Target, a cyclase/dehydrase from Rhodospirillaceae: MARYHAERPVPFSADQMFDLVADVERYPEFVPWWTAARVTHTTPTLYHTTQSMGLGPVHLTFASETHLRRPERIHVTATGGGVRTLVLTWQFTPRPQGCLTRLDMTLEMTSPALDLLVGRLSREAARTLVEAFERRARAVYPRHGRLARPGLTRP

Starting minibinder: RRRKTLEEERDIMFERFFEEGFELLEELVDNGDPYAQPMLDLLRELLFDPENIARYNPRQRRVARRFRRPYRRQFAIYRRAERRRRR

Computed backbone of the complex, before any changes:
């Protein structure tokens, strides 16, 4: 079992960062290894997804379950594609100038060989993911912390 | 300095994924790991699937050409060790 974490203070509110991370169907627009995502079932605090990760035409598909506690926490569990258990926990803690965005990732593969491979390949994955969301936030939201209306992109 | 495009990031990660995967899995197979061979087979199947190959851009096609032979056979030390084991 491997554990990774990253955290970064960002000049965006917890609500803003939560809404970006919760919108999984947009991940292929800005996360390099995400190729597709589709929400297949939803309630106010839970949704199921089918997601594909990959690079170019090479990809794999897995199912995930996402628990929502707006605006402070998103908890994702996934299985499939050689993954016994993947757990992602996002936390958004309000700060005077924005929020602290934290990702904790726990990953267990179905075999020791996969654990070693993933250990090499995912060492930077949590940091890279947090950086991708900050870049996306800068593209979507006002630079000085002015809030865009929910669900709208900004030039 | 210009930021890398999403496509450029994907191509860099494509090469790293297969390079690191083949390096690790081939070593594990050589060392007798009972789970590594199926994963090595899967990794090769992913890279060399004819439908995937048909859609590679030039950088991805270069990666596929690079790994047509086993990673360990790209070095003289590996080839010498392999010949000794076969005798």

Every structure and binding effect here is a computed prediction, not a measurement.

## Mutant 1

What happens to binding if we give the binder L6K, E9R, E20L and Q60I?

Prediction: It gets much weaker, with no reliable bound arrangement. L6 rests against target F30 and P32, and E9 forms a salt bridge with target R135. Lysine puts charge on that nonpolar patch and arginine could repel R135, though neither replacement is tested alone. The starting design remains the baseline.

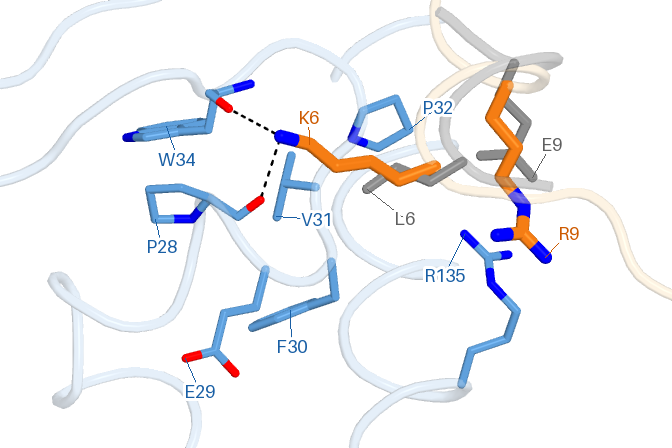
L6K and E9R near target F30, P32 and R135, with old side chains gray, new ones orange and target residues blue. In every panel, a dashed line is a polar contact in that particular model; the text counts only contacts that most of the models share.

## Mutant 2

L6I, M39Q, F48E and R59E: good idea or bad idea?

Prediction: Good idea; affinity rises, and this becomes the baseline. Branched, nonpolar I6 keeps target F30 and P32 and adds E29 and V31. Binder position 39 shifts from target L114 to A113, while 48 and 59 make no lasting contact. The binder's first helix loses target L55, but its F17 gains P57 and L117. No single replacement can claim the gain.

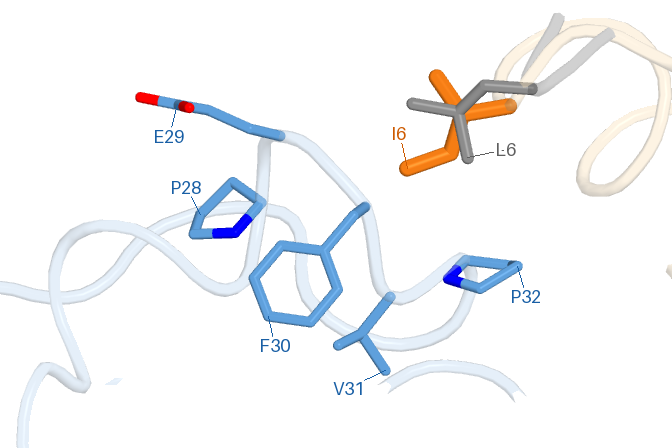
L6I beside target E29, F30, V31 and P32.

## Mutant 3

Would you expect E9I, F18T and Y56H to destabilise the complex?

Prediction: Yes, severely; no convincing complex forms. E9I removes the charge that pairs with target R135. F18 and Y56 both lean on target P57, and smaller, polar replacements probably cover its ring less well. The baseline stays.

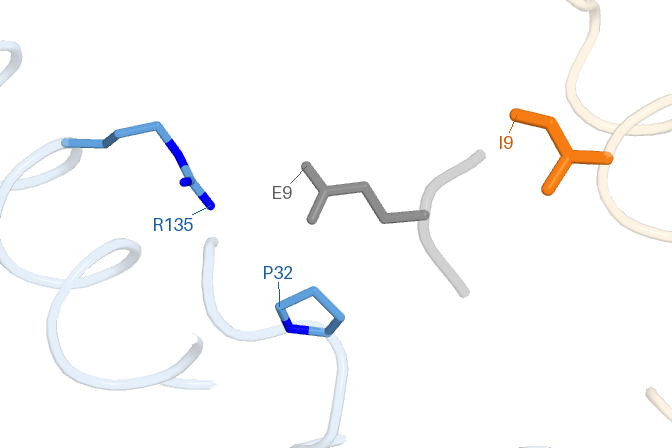
E9I, overlaid on the baseline pose, near target P32 and R135.

## Mutant 4

Evaluate R10Y, L25I and P38Y: better binder, worse binder or equivalent?

Prediction: Better binder, and the new baseline. R10 hydrogen-bonds to the target backbone at P28, P32 and W34; Y10 gives this up to lie against W33. I25 makes no persistent contact, and Y38 only grazes target A113. Binder E20 and E23 gain salt bridges to target R120. These contacts don't reveal which replacement helps.

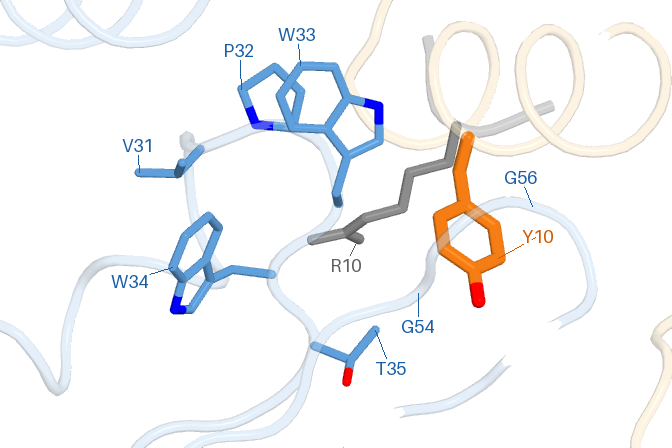
R10Y near target P32, W33 and W34.

## Mutant 5

What happens to binding with F14D, E20P and E27Y?

Prediction: It weakens sharply, and the binder sits differently. D14 loses the phenylalanine's contact with target G56 and P57. Positions 20 and 27 both give up salt bridges to target R120, although Y27 finds target S111, A113, L114 and L117. Proline may also distort the first helix. We keep the baseline.

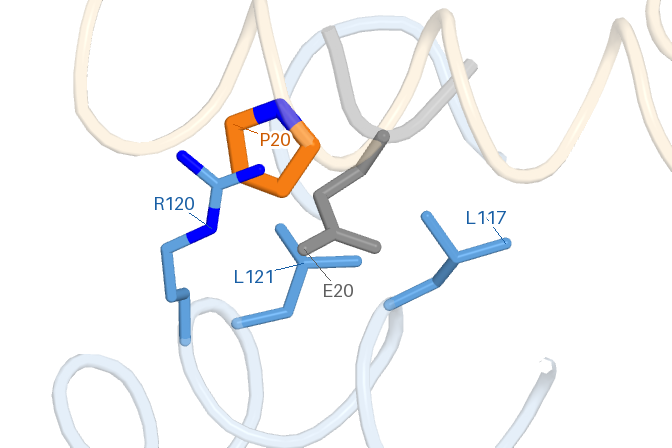
E20P near target L117, R120 and L121, with the old binder overlaid on the new pose.

## Mutant 6

Are R16A, F18I, E20M and L42Q a good idea for binding?

Prediction: Bad idea; binding drops steeply, leaving no dependable pose. R16 only brushes the target, so the other replacements seem likelier causes. They remove an aromatic ring from target P57, an acid from R120 and a nonpolar side chain from A113 and L114. The baseline holds.

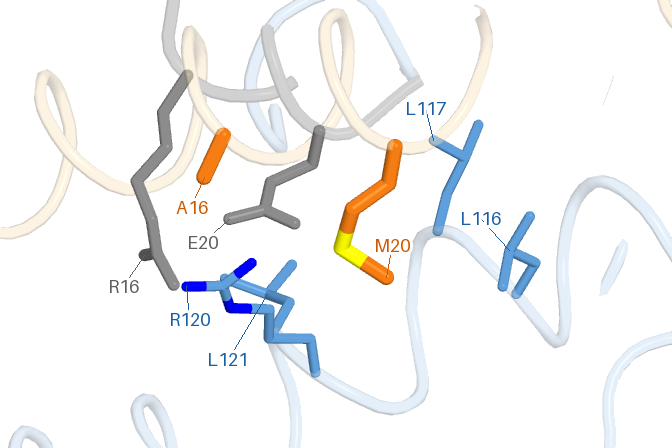
E20M and R16A near target R120 and L121.

## Mutant 7

Would R3M, E20L, L24Y and Y35L destabilise the complex?

Prediction: Yes, it is likely less stable, so the baseline stays. M3 hardly reaches target R135, while L35 keeps P112. Y24 retains the leucine's contacts and adds a hydrogen bond to target R120. However, L20 cannot pair with that arginine, and binder E27 loses its bridge too, which may outweigh the new bond.

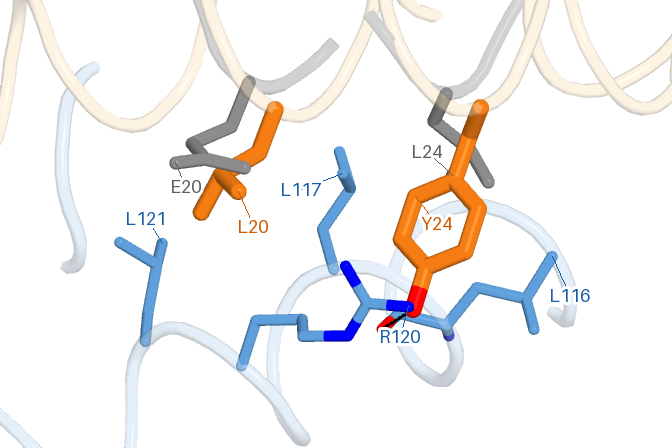
L24Y and E20L beside target L116, L117, R120 and L121.

## Mutant 8

Evaluate E20I alone: better, worse or equivalent?

Prediction: Worse binder, and not carried forward. Isoleucine touches target L117, R120 and L121 but forfeits the salt bridge. Contacts shift elsewhere too, with binder F14 and F17 leaving target P57. Extra nonpolar contact here apparently cannot replace the charge pair.

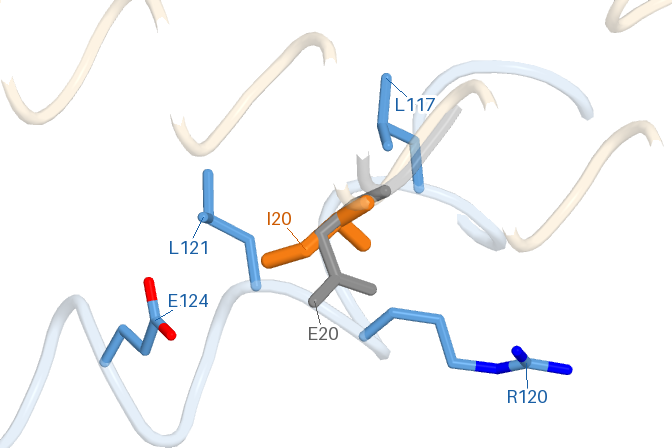
E20I near target L117, R120 and L121, with the old binder overlaid on the new pose.

## Mutant 9

What happens to binding if we try R16Q, E20Q, L24I and E27L?

Prediction: It gets weaker, and the baseline stands. Q16 stays marginal, like the arginine before it. Q20 resembles glutamate in shape but has no charge, L27 loses steady contact, and I24 no longer reaches target R120. Together, these changes probably loosen the hold on that arginine.

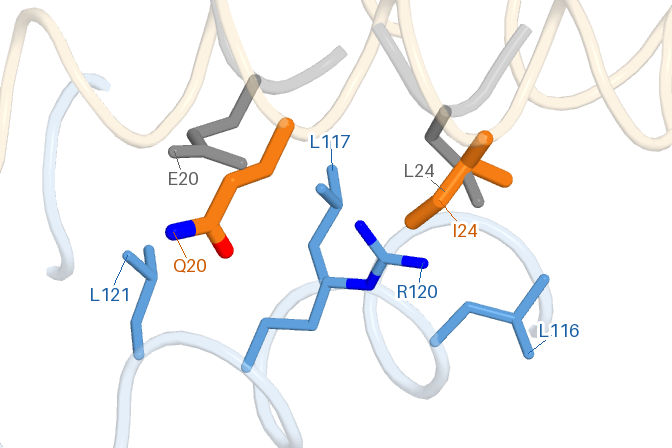
L24I and E20Q near target L116, L117 and R120.

## Mutant 10

F14Q, L24I, Q39V and Y56F: good idea or bad?

Prediction: Bad idea; binding falls so far that no pose is trustworthy. Q14 puts a polar group where phenylalanine covers target G56 and P57, and V39 cannot make glutamine's side-chain hydrogen bond to the target backbone at A113. The other replacements are milder chemically, but blame cannot be divided. The baseline is unchanged.

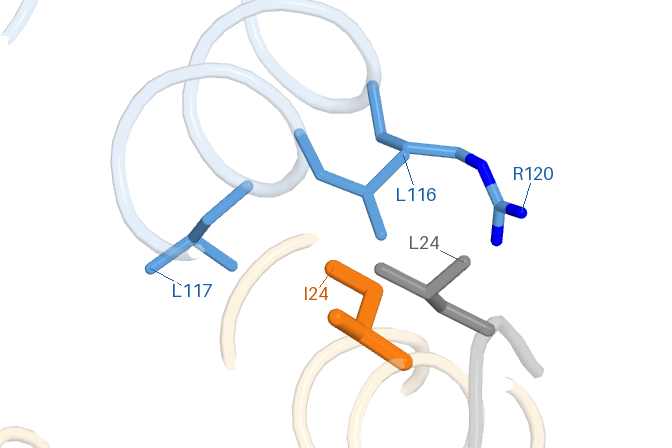
L24I beside target L116, L117 and R120.

## Mutant 11

Would you expect I6L, F14D, E20P and E27D to destabilise the complex?

Prediction: Yes, greatly; the binder finds no clear position. As in mutant 5, F14D and E20P remove the ring against target P57 and a salt bridge to R120. D27 keeps its charge with a shorter reach, and L6 restores the starting residue. The shared pair is a plausible cause, and we keep the baseline.

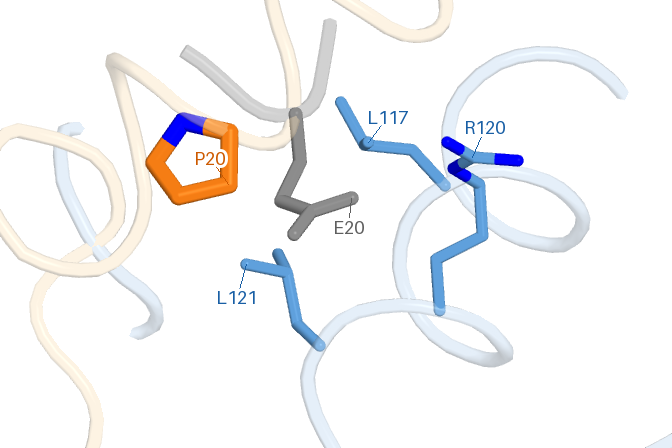
E20P, overlaid on the baseline pose, near target R120 and L121.

## Mutant 12

Evaluate R3K, I6A and R16D: better, worse or equivalent?

Prediction: A far worse binder, without a credible bound structure. K3 keeps a positive charge near target R135, while A6 has little bulk to offer F30. R16 only skims target R120 and L121, so the contacts say little about D16. The baseline remains.

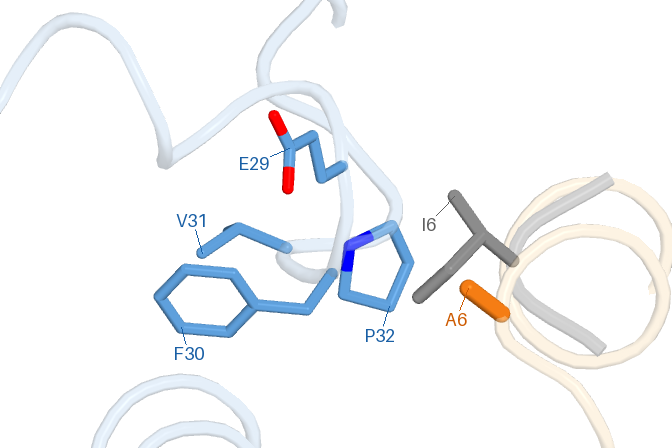
I6A beside target F30 and P32.

## Mutant 13

What happens to binding with R16L, E27R and L42K?

Prediction: It becomes much weaker, with no well-defined complex. Besides changing peripheral R16, this mutant turns a partner of target R120 into a like charge and puts lysine against nonpolar target A113 and L114. Either mismatch could be costly. The baseline stays.

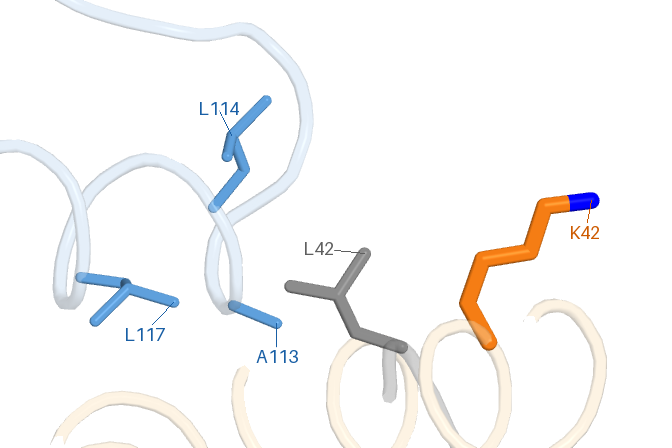
L42K, overlaid on the baseline pose, near target A113 and L114.

## Mutant 14

Y10R on its own: good idea or bad idea?

Prediction: Good idea; affinity rises, giving a new baseline. Arginine trades tyrosine's contact with target W33 for hydrogen bonds to the backbone at P28, P32 and W34, whose carbonyls likely suit its guanidinium group. Binder I6 regains target V31, and M13 gains P32. Mutant 4 therefore seems to have improved despite R10Y, through L25I, P38Y or both.

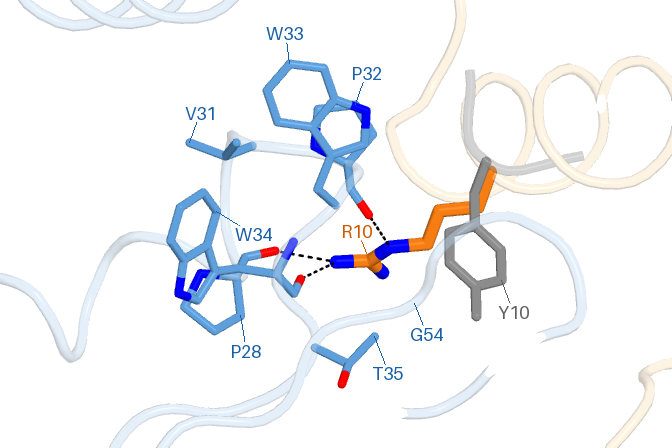
Y10R beside target P28, P32, W33 and W34.

## Mutant 15

Would R10V, E20H and L24M destabilise the complex?

Prediction: Yes, badly; no reliable pose emerges. Valine cannot make R10's hydrogen bonds to the target loop, and histidine lacks E20's negative charge for target R120. M24 stays nonpolar, and its own effect is unknown. The baseline holds.

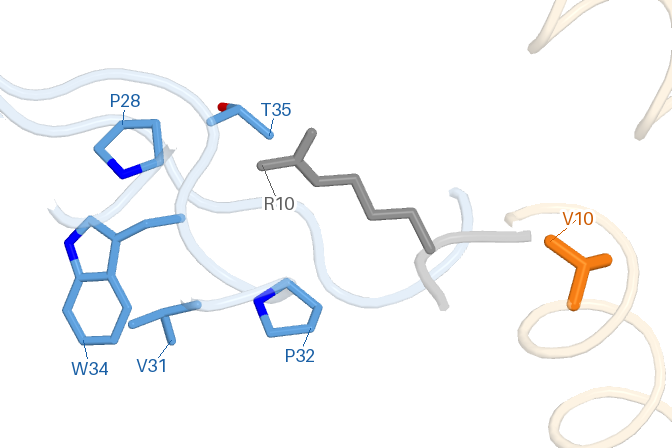
R10V, overlaid on the baseline pose, near target P28, P32 and W34.

## Mutant 16

Evaluate E20G: better, worse or equivalent?

Prediction: Far worse, with no convincing placement on the target, so the baseline stays. Glycine removes both the salt bridge to target R120 and the contact with L121, and may loosen the helix. Isoleucine at least keeps nonpolar contact, which could explain its smaller penalty.

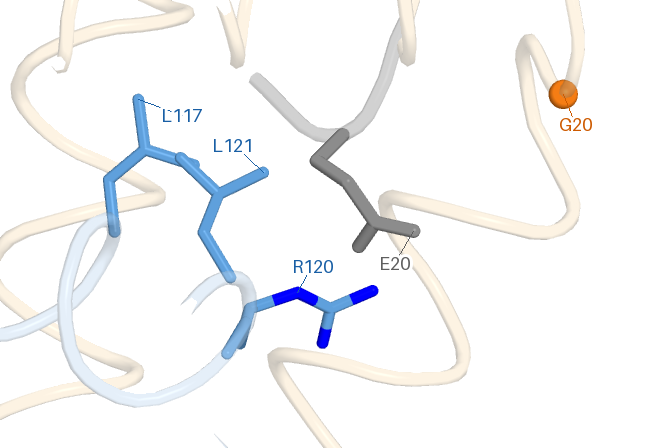
E20G, overlaid on the baseline pose, near target R120 and L121.

## What this target wants

Mutant 14 is the best design, predicted to bind far better than the start through a confidently modelled interface. It carries L6I, L25I, P38Y, M39Q, F48E and R59E.

Final sequence: RRRKTIEEERDIMFERFFEEGFELIEELVDNGDPYAQYQLDLLRELLEDPENIARYNPEQRRVARRFRRPYRRQFAIYRRAERRRRR

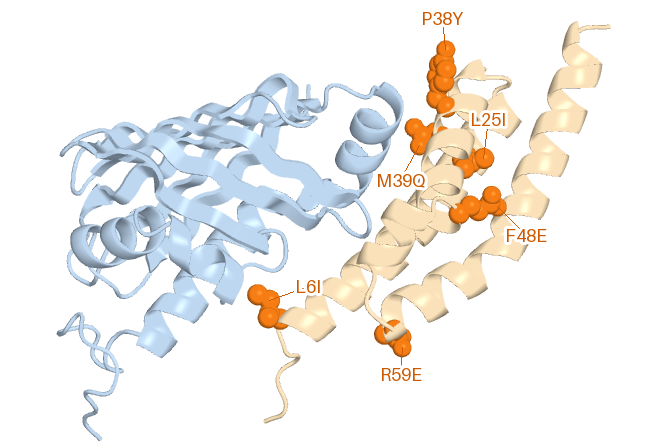
The final complex, with the target pale blue, the binder pale orange and side chains that differ from the start as orange spheres.

Single replacements give the firmest guidance: the predictions favor arginine at binder position 10, bonding to the target loop's backbone, and glutamate at 20, pairing with target R120.

Less directly, they favor further acids at 23 and 27 for target R120, a bulky nonpolar residue at 6 against F30 and P32, and aromatic rings at 14, 17, 18 and 56 around P57. Leucines at 24 and 42 cover the target helix from A113 to L117, and glutamine at 39 bonds to its backbone.

The predictions argue against trading E20's charge for more nonpolar contact, putting glycine or proline at that position, or placing charged and polar groups against the target's nonpolar patches.